Engineer: The target is the bacterial ribosomal silencing factor RsfS: MNFRNLAKECAGLALTKKAKEILILDIRKLTSITDYFVICNGRSNIHVETIAESIVSKLKGKGIRPLHIEGEKQAQWLLIDYVGVIVHVFYEPTRKFYGLEKLWVEGKKVKFQEGKRKKPKRSSKL

The starting design is a 94-residue minibinder: NNFFKRFEEIKSGLVQFGVGLRGLSRDPKIRAAISKAIKAAKNLTPSSSDADFDAIEKAFDKAIDESKEYADSFKKEFKSIADDIVKELKKLKQ

In silico complex, binder last:
């Protein structure tokens, strides 16, 4: 399985559900947890659930199932583990509250090119 | 009242942070340690002792430090976040 392409597919699915601040990070040189993070925001807990459900449902149709999912009930920090890709769907205030930005900065950004859109670069340094 | 509501909001933040942290681990020992810290955090009240708050802070710190999965920079940030949240809860003690 090509985990870079899986990460791009997850980011594309998040975009189709209007997730904000979508980021793909190559963390292979940083840690052994996984190869890539996909990070995005939902504007509400329901939006977070919708983004996550879209990713899980679409990939399930391709025979790709997560190893585990955490945070589904509260939808504040929803994490989907696809082994070589970990998807983080945050409720936006929760992402800011934890201030995990420093960790994301250390990862190598992967260009997200679905549909030749402008990079979703309005990341806030909050 | 607003005091108890604020305590419960911050406690929920600590619990959700623990859940996210557990999601980042595949080591059963580390996941179990984090789950134990989450369960203890759920039992906190404004009447809990300083020792109870300190024990939860130490439980998160120990689980994070024992992980071979987290890079050192991740460990520092994760511990800082957990410690800051526990500190905010302690400000709301009775």
């Amino acid at each position: 399985m090509n985990f870079r392409n899986l990460a791009k597919e997850c980011a594309g699915l998040a975009l189709t559900k209007k997730a904000k601040e979508i980021l793909i990070l190559d963390i292979r040189k940083l840690t052994s947890i996984t190869d890539y993070f996909v990070i995005c925001n939902g504007r509400s807990n329901i939006h977070v659930e919708t983004i996550a459900e879209s990713i899980v449902s679409k990939l399930k149709g391709k025979g790709i199932r997560p190893l585990h999912i955490e945070g589904e009930k509260q939808a504040q920090w929803l994490l989907i583990d696809y082994v070589g890709v970990i998807v983080h769907v945050f409720y936006e205030p929760t992402r800011k509250f934890y201030g995990l930005e420093k960790l994301w900065v250390e990862g190598k950004k992967v260009k997200f090119q679905e549909g030749k859109r402008k990079k979703p670069k309005r990341s806030s340094k909050l | 009242n607003n005091f108890f509501k604020r305590f419960e909001e911050i406690k929920s933040g600590l619990v959700q942070f623990g859940v996210g942290l557990r999601g980042l681990s595949r080591d059963p020992k580390i996941r179990a340690a984090i789950s134990k810290a989450i369960k203890a955090a759920k039992n906190l009240t404004p009447s809990s002792s300083d020792a109870d708050f300190d024990a939860i802070e130490k439980a998160f710190d120990k689980a994070i430090d024992e992980s071979k999965e987290y890079a050192d920079s991740f460990k520092k940030e994760f511990k800082s976040i957990a410690d800051d949240i526990v500190k905010e809860l302690k400000k709301l003690k009775q």

Where does it sit?

Analyst: Across the target's strands, around F37, W77 and L79, and against a helical stretch carrying F97, Y98 and L103. The structures and binding outcomes here are all computed, with nothing measured. Edits always refer to the binder, and each variant is compared with the template, the best design so far.

Engineer: Following L24I+R31Y+I81M, how does the binder compare with the template?

Analyst: It is predicted to bind far worse. In helix 1, the binder's L24 rests on the target's F37, W77, L79, I86 and H88; isoleucine keeps only L79 and I86. In helix 2, R31Y trades a salt bridge to target E70 for a hydrogen bond, while in helix 4, I81M moves from target Y98 to L100 and L103. The binder's F17 also loses its contacts, so the blame may be shared.

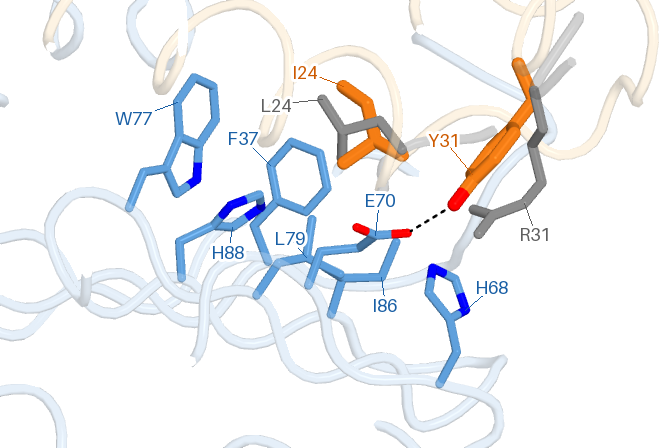
L24I and R31Y near target F37, E70, W77 and L79, with old side chains gray, new ones orange and target residues blue. These views use one predicted model apiece and draw its polar contacts as dashes; a bond that most other predictions lack is treated as absent in the text.

Engineer: Is L24K+E69Y better, worse or the same?

Analyst: Far worse, by prediction. No reliable pose emerges, so the new contacts are unknown. L24K would put a charge against a largely hydrophobic patch, a plausible cause, though E69Y also alters a loop that meets target T31 and I33.

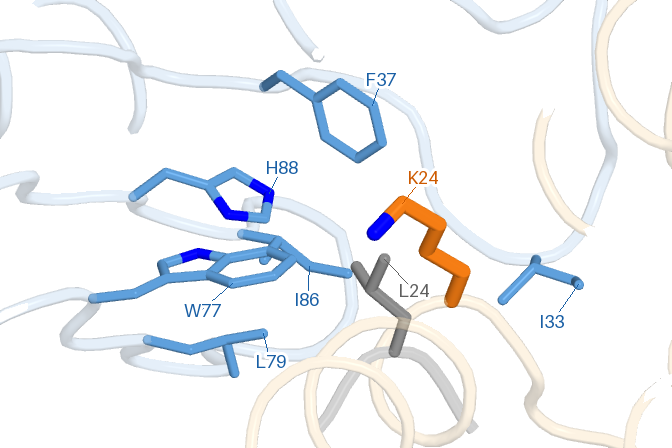
L24K with target F37, W77, L79 and I86.

Engineer: Does L21H+I81L bring about stronger binding?

Analyst: No, predicted binding weakens. The binder's L21, in helix 1, only grazes target W77, and histidine makes no lasting contact. Position 81 still meets target Y98. However, the binder's F17 and L24 both lose W77, suggesting that the edits disturb neighboring packing.

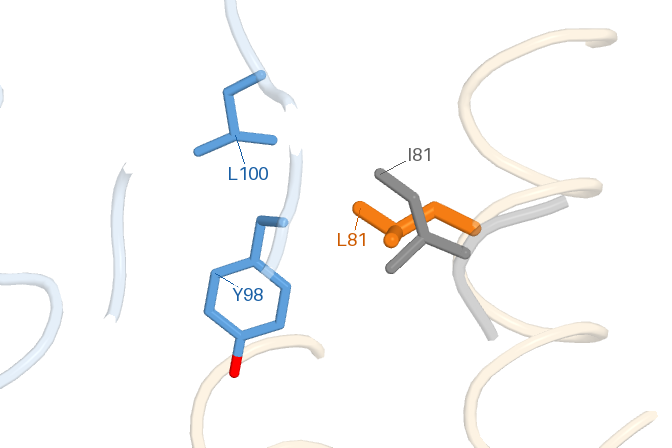
I81L with target Y98 and L100.

Engineer: What's the binding outcome of F17Q+G23S?

Analyst: A predicted reduction. Both are in helix 1. The binder's F17 lies against target W77 and Y98, whereas glutamine hydrogen-bonds to the backbone of Y98 and G99. G23S gives up a backbone hydrogen bond to target H68 and touches I86, and the pose shifts. Polar contacts may be a poor substitute for the aromatic ring.

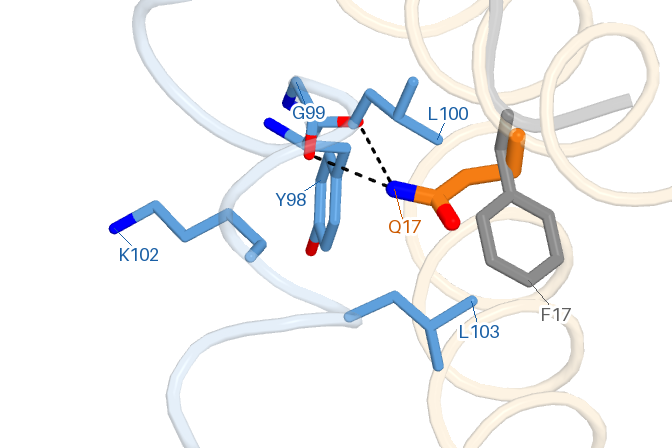
F17Q with target Y98, G99 and L100, the old binder laid onto the new pose.

Engineer: If R26H+F74M were made, would it lose grip on the target?

Analyst: No, its modelled grip tightens, and it becomes the template. In the loop after helix 1, R26H exchanges a salt bridge with target D81 for a hydrogen bond and keeps its bond to the I33 backbone. In helix 4, F74M leaves target F37 and L103 for T31 and I33, retaining L30. Flexible methionine may fit this edge better, but neither edit is isolated.

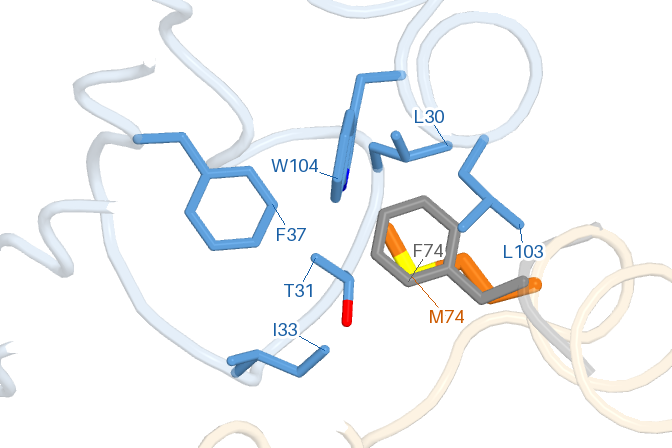
F74M with target L30, T31, I33, F37 and L103.

Engineer: How does S12Y+G20Y+Y70W compare with this template?

Analyst: It is expected to bind far worse. In helix 1, S12Y newly reaches target Q74 and Q76, and G20Y fills the space over W77, L79, H88 and W104. But the binder's L24 loses target W77 and I86, and the loop edit Y70W loosens contact with I33. The ring at position 20 may displace packing that already fits.

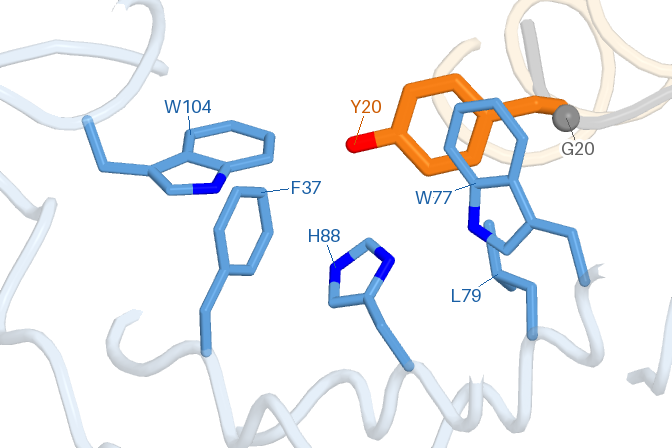
G20Y with target W77, L79, H88 and W104.

Engineer: Is G13I+E77V better, worse or the same?

Analyst: Worse, in the prediction. G13I, in helix 1, adds packing on target F97 and Y98 and preserves the backbone hydrogen bond to Y98. E77V, in helix 4, keeps target L103 but loses K102 and its salt bridge. That lost charge pairing is the likelier cost.

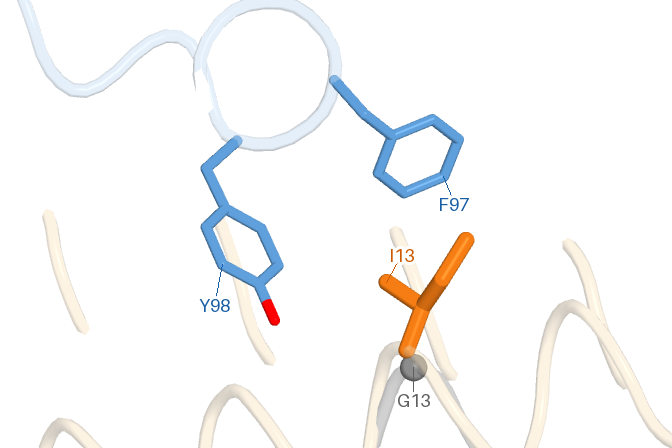
G13I with target F97 and Y98.

Engineer: Does Q16Y+I81F strengthen binding?

Analyst: No, computed binding weakens sharply. In helix 1, Q16Y gives up a hydrogen bond to target Q74 and lies against Q74 and Q76. I81F adds target Y98 to its contact with L100. The binder's F17 meanwhile loses target W77, so the larger rings may crowd it.

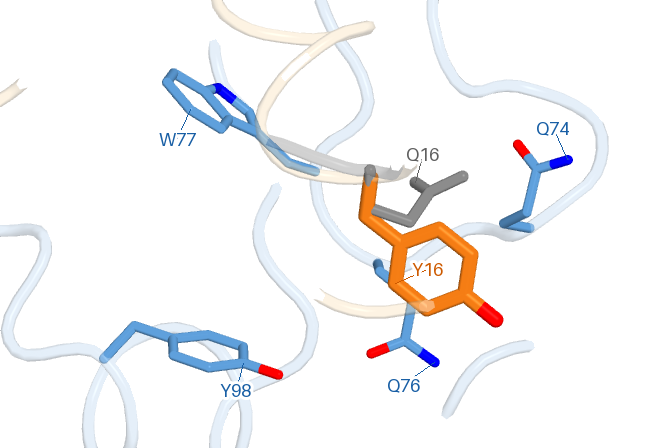
Q16Y with target Q74, Q76, W77 and Y98.

Engineer: What's the outcome of G13I+H26R?

Analyst: No meaningful shift is predicted, so the template stays. Isoleucine again covers target F97 and Y98, and arginine restores the salt bridge to D81. The binder's Q16 loses its hydrogen bond to target Q74, and its R31 comes off H68. Gains and losses may cancel. The result also fits E77V being the trouble in the earlier pairing.

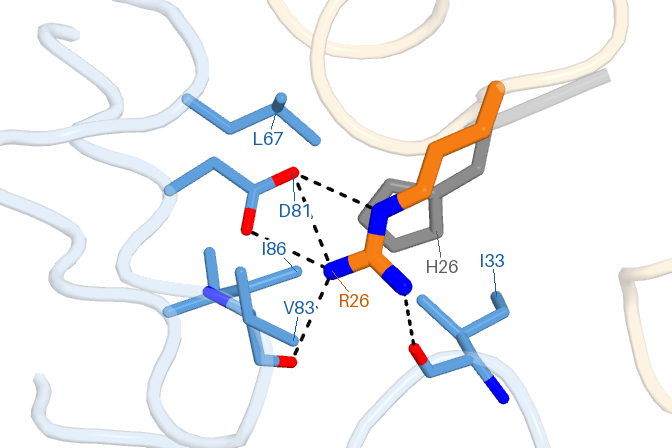
H26R with target I33, L67, D81 and V83.

Engineer: Would F17L+L21W+E77F lose grip?

Analyst: Yes, its predicted grip loosens greatly. F17L keeps target Y98 but no longer reaches W77, and L21W finds no stable partner. E77F lies along target L100, K102 and L103 but cannot form the salt bridge. The added hydrophobic contact apparently fails to repay those losses.

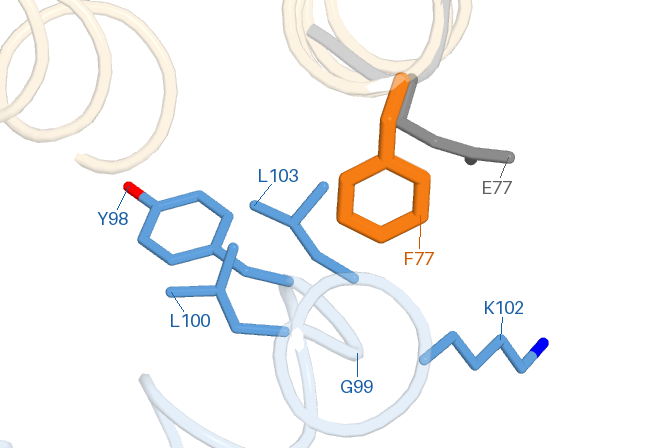
E77F with target L100, K102 and L103.

Engineer: Following Q16F+G20A+H26R, how does the binder compare?

Analyst: It binds far worse in the model. Q16F moves from target Q74 to Q76, T94 and Y98, G20A presses on W77, and arginine again pairs with D81. The binder's G13 and F17 both lose their backbone hydrogen bonds to target Y98. Since H26R also appears in a neutral variant, I suspect the extra bulk on helix 1.

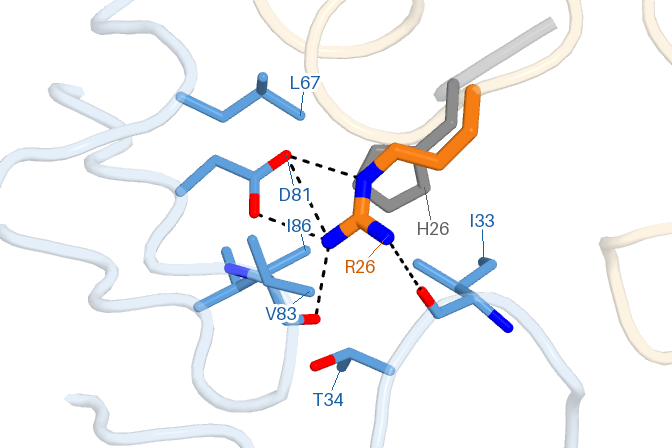
H26R with target I33, D81 and V83.

Engineer: Is G20A+L24M+F78A better, worse or the same?

Analyst: Far worse, as computed. Alanine at 20 again meets target W77, while L24M loses W77, L79 and I86 and gains H88. In helix 4, F78A all but gives up target L103. The same backbone bonds to target Y98 disappear. G20A is common to both variants, hinting that even a methyl group can unseat helix 1 here.

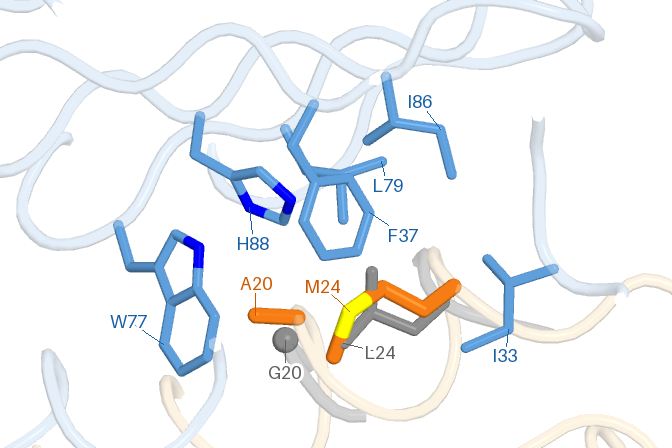
L24M and G20A with target F37, W77, L79, I86 and H88.

Engineer: Does I10L+V19G+Y70F bring about stronger binding?

Analyst: Yes, stronger binding is predicted, and this becomes the template. In helix 1, I10L gains contact with target F97, and V19G mostly withdraws from E70. Y70F sheds a hydroxyl while staying on target I33, and the binder's G23 regains its backbone hydrogen bond to H68. Removing valine from beside a charged group may let the helix settle, though any of these edits could contribute.

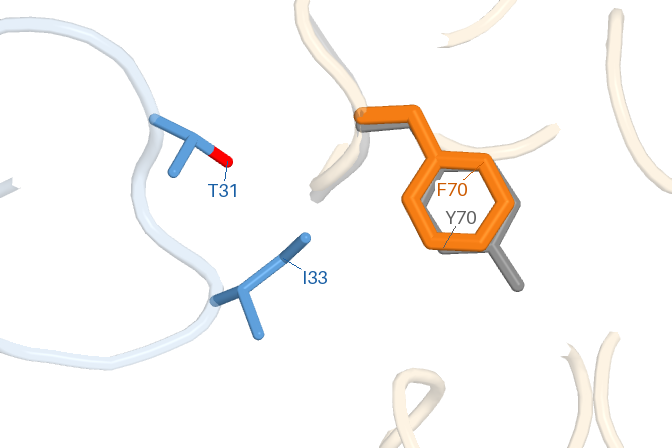
Y70F with target T31 and I33.

Engineer: What's the binding outcome of G13I+Q16G?

Analyst: A predicted improvement, so both edits are carried forward. Isoleucine packs against target F97 and Y98, while glycine largely vacates Q74 and Q76. The binder's S12 now hydrogen-bonds to target Q76, and its V15 touches Q74. G13I brings no gain in its earlier pairings, so it may need room at position 16, or the other changes now in the template.

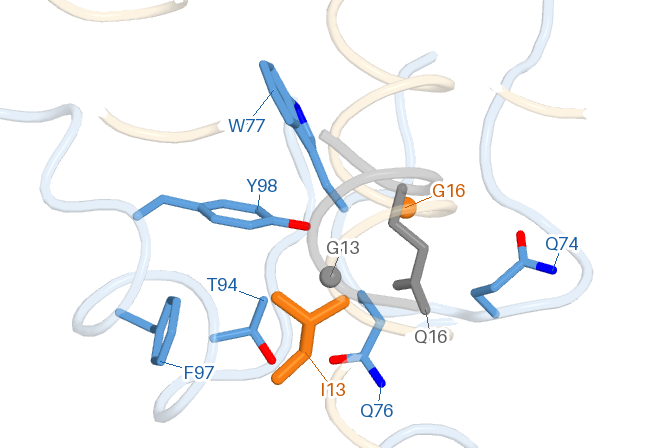
Q16G and G13I with target Q74, Q76, F97 and Y98.

Engineer: If R6N+I85A were made, would it lose grip?

Analyst: No, its expected grip stays about the same, and the template is kept. Position 6, in helix 1, has no lasting target contact either way. In helix 4, I85A still touches target F97, suggesting that this contact needs little bulk.

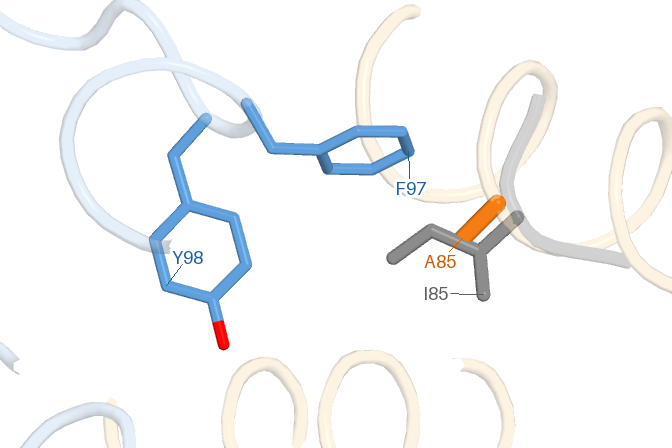
I85A with target F97 and Y98.

Engineer: How does L10A+L21W+E77M compare?

Analyst: It is predicted to bind far worse. In this comparison, position 10 has no firm target contact before or after, and position 21 only brushes target W77. E77M keeps its packing on target K102 and L103 but forfeits the salt bridge, and the binder's H26 comes off I33. The charge again seems useful, although the other edits could disturb the binder's own fold.

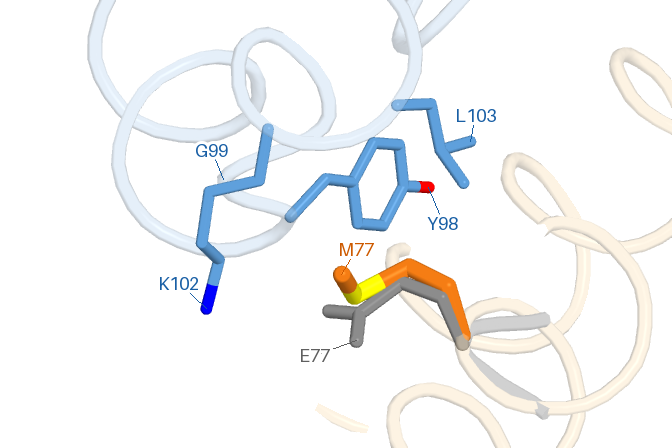
E77M with target K102 and L103.

Engineer: Is R6Y+R22H better, worse or the same?

Analyst: The prediction is far worse. Position 6 remains without a target partner. In helix 1, R22H reduces a salt bridge with target E70 to a hydrogen bond, and the binder's E77 also loses its bridge to K102. Histidine is shorter and usually neutral, so it probably complements glutamate less well.

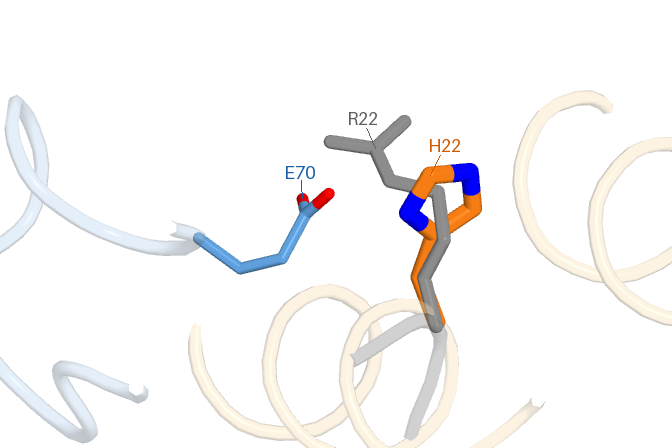
R22H with target E70.

Engineer: Does I13Y+H26A+I81V strengthen binding?

Analyst: No, modelled binding weakens. I13Y reaches target Q76 and T94 and keeps F97 and the backbone bond to Y98, but stops packing on the Y98 ring. H26A abandons target I33 and D81, while I81V retains Y98 and L100. Losing the loop's polar anchor is one plausible cost.

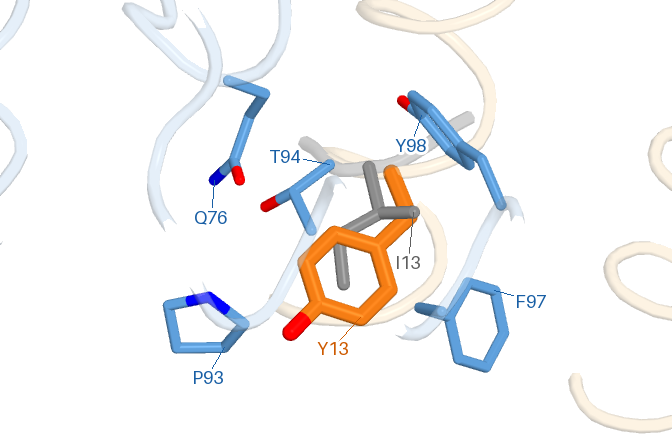
I13Y with target Q76, T94, F97 and Y98.

Engineer: What's the outcome of G20V+E69Y+M74Q?

Analyst: A large predicted reduction. G20V pushes against target W77 and L79, E69Y makes a backbone hydrogen bond to T31, and the polar M74Q leaves I33. The binder's L24 loses target W77, and its F17 loses the backbone bond to Y98. This resembles the other variants with a side chain at position 20, again suggesting crowding.

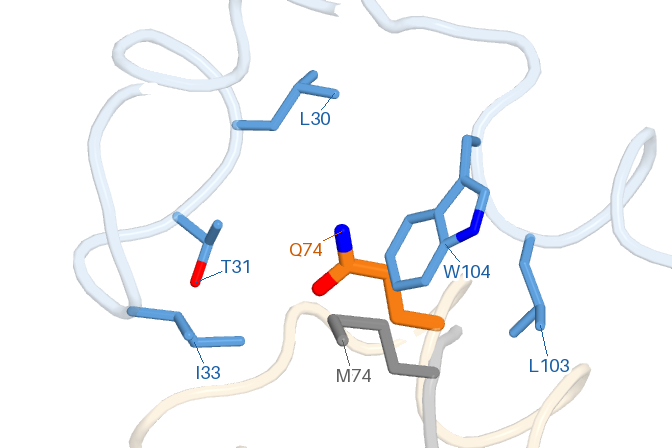
M74Q with target L30, T31, I33 and L103.

Engineer: Which design comes out best overall?

Analyst: The one carrying I10L+G13I+Q16G+V19G+R26H+Y70F+F74M. It is predicted to bind far better than the start, with a confidently modelled interface. Its sequence is: NNFFKRFEELKSILVGFGGGLRGLSHDPKIRAAISKAIKAAKNLTPSSSDADFDAIEKAFDKAIDESKEFADSMKKEFKSIADDIVKELKKLKQ

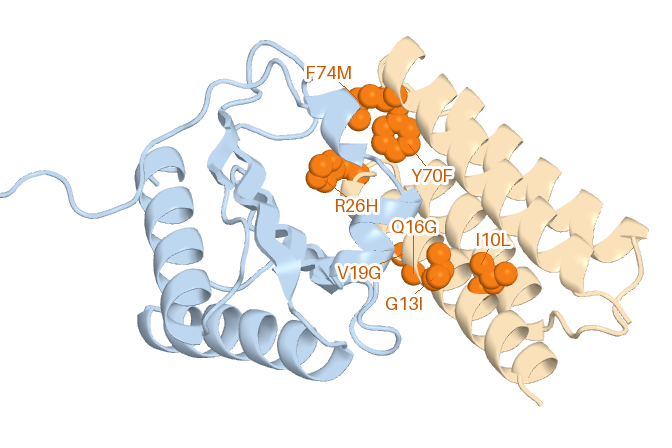
The final complex, with the target pale blue, the binder pale orange and side chains that differ from the start as orange spheres.

Engineer: So what does this target want from a binder?

Analyst: The predictions favor a closely fitted hydrophobic center, with the caution that every variant combines edits. On the binder, that means leucine at 24 over target F37, W77, L79 and I86, and phenylalanine at 17 against W77 and Y98. Isoleucine at 13 covers target F97 and Y98, and the backbone at 13 and 17 hydrogen-bonds to Y98. Glycine at binder position 20 appears to allow this close approach, and glycines at 16 and 19 accompany predicted gains.

Around that center, they favor the binder's R22 and R31 facing target E70, its E77 facing K102, and histidine or arginine at 26 facing D81. The binder's F70 and M74 cover target I33, while its F78 and I81 cover the Y98, L100 and L103 surface. Position 85 seems to tolerate a small residue.

On the binder, they argue against any side chain at 20, aromatic bulk at 16, replacing F17, L21, L24 or I81, and giving up the charges at 22, 31 or 77. New contacts tend not to improve predicted binding when they cost the existing fit against target W77 and Y98.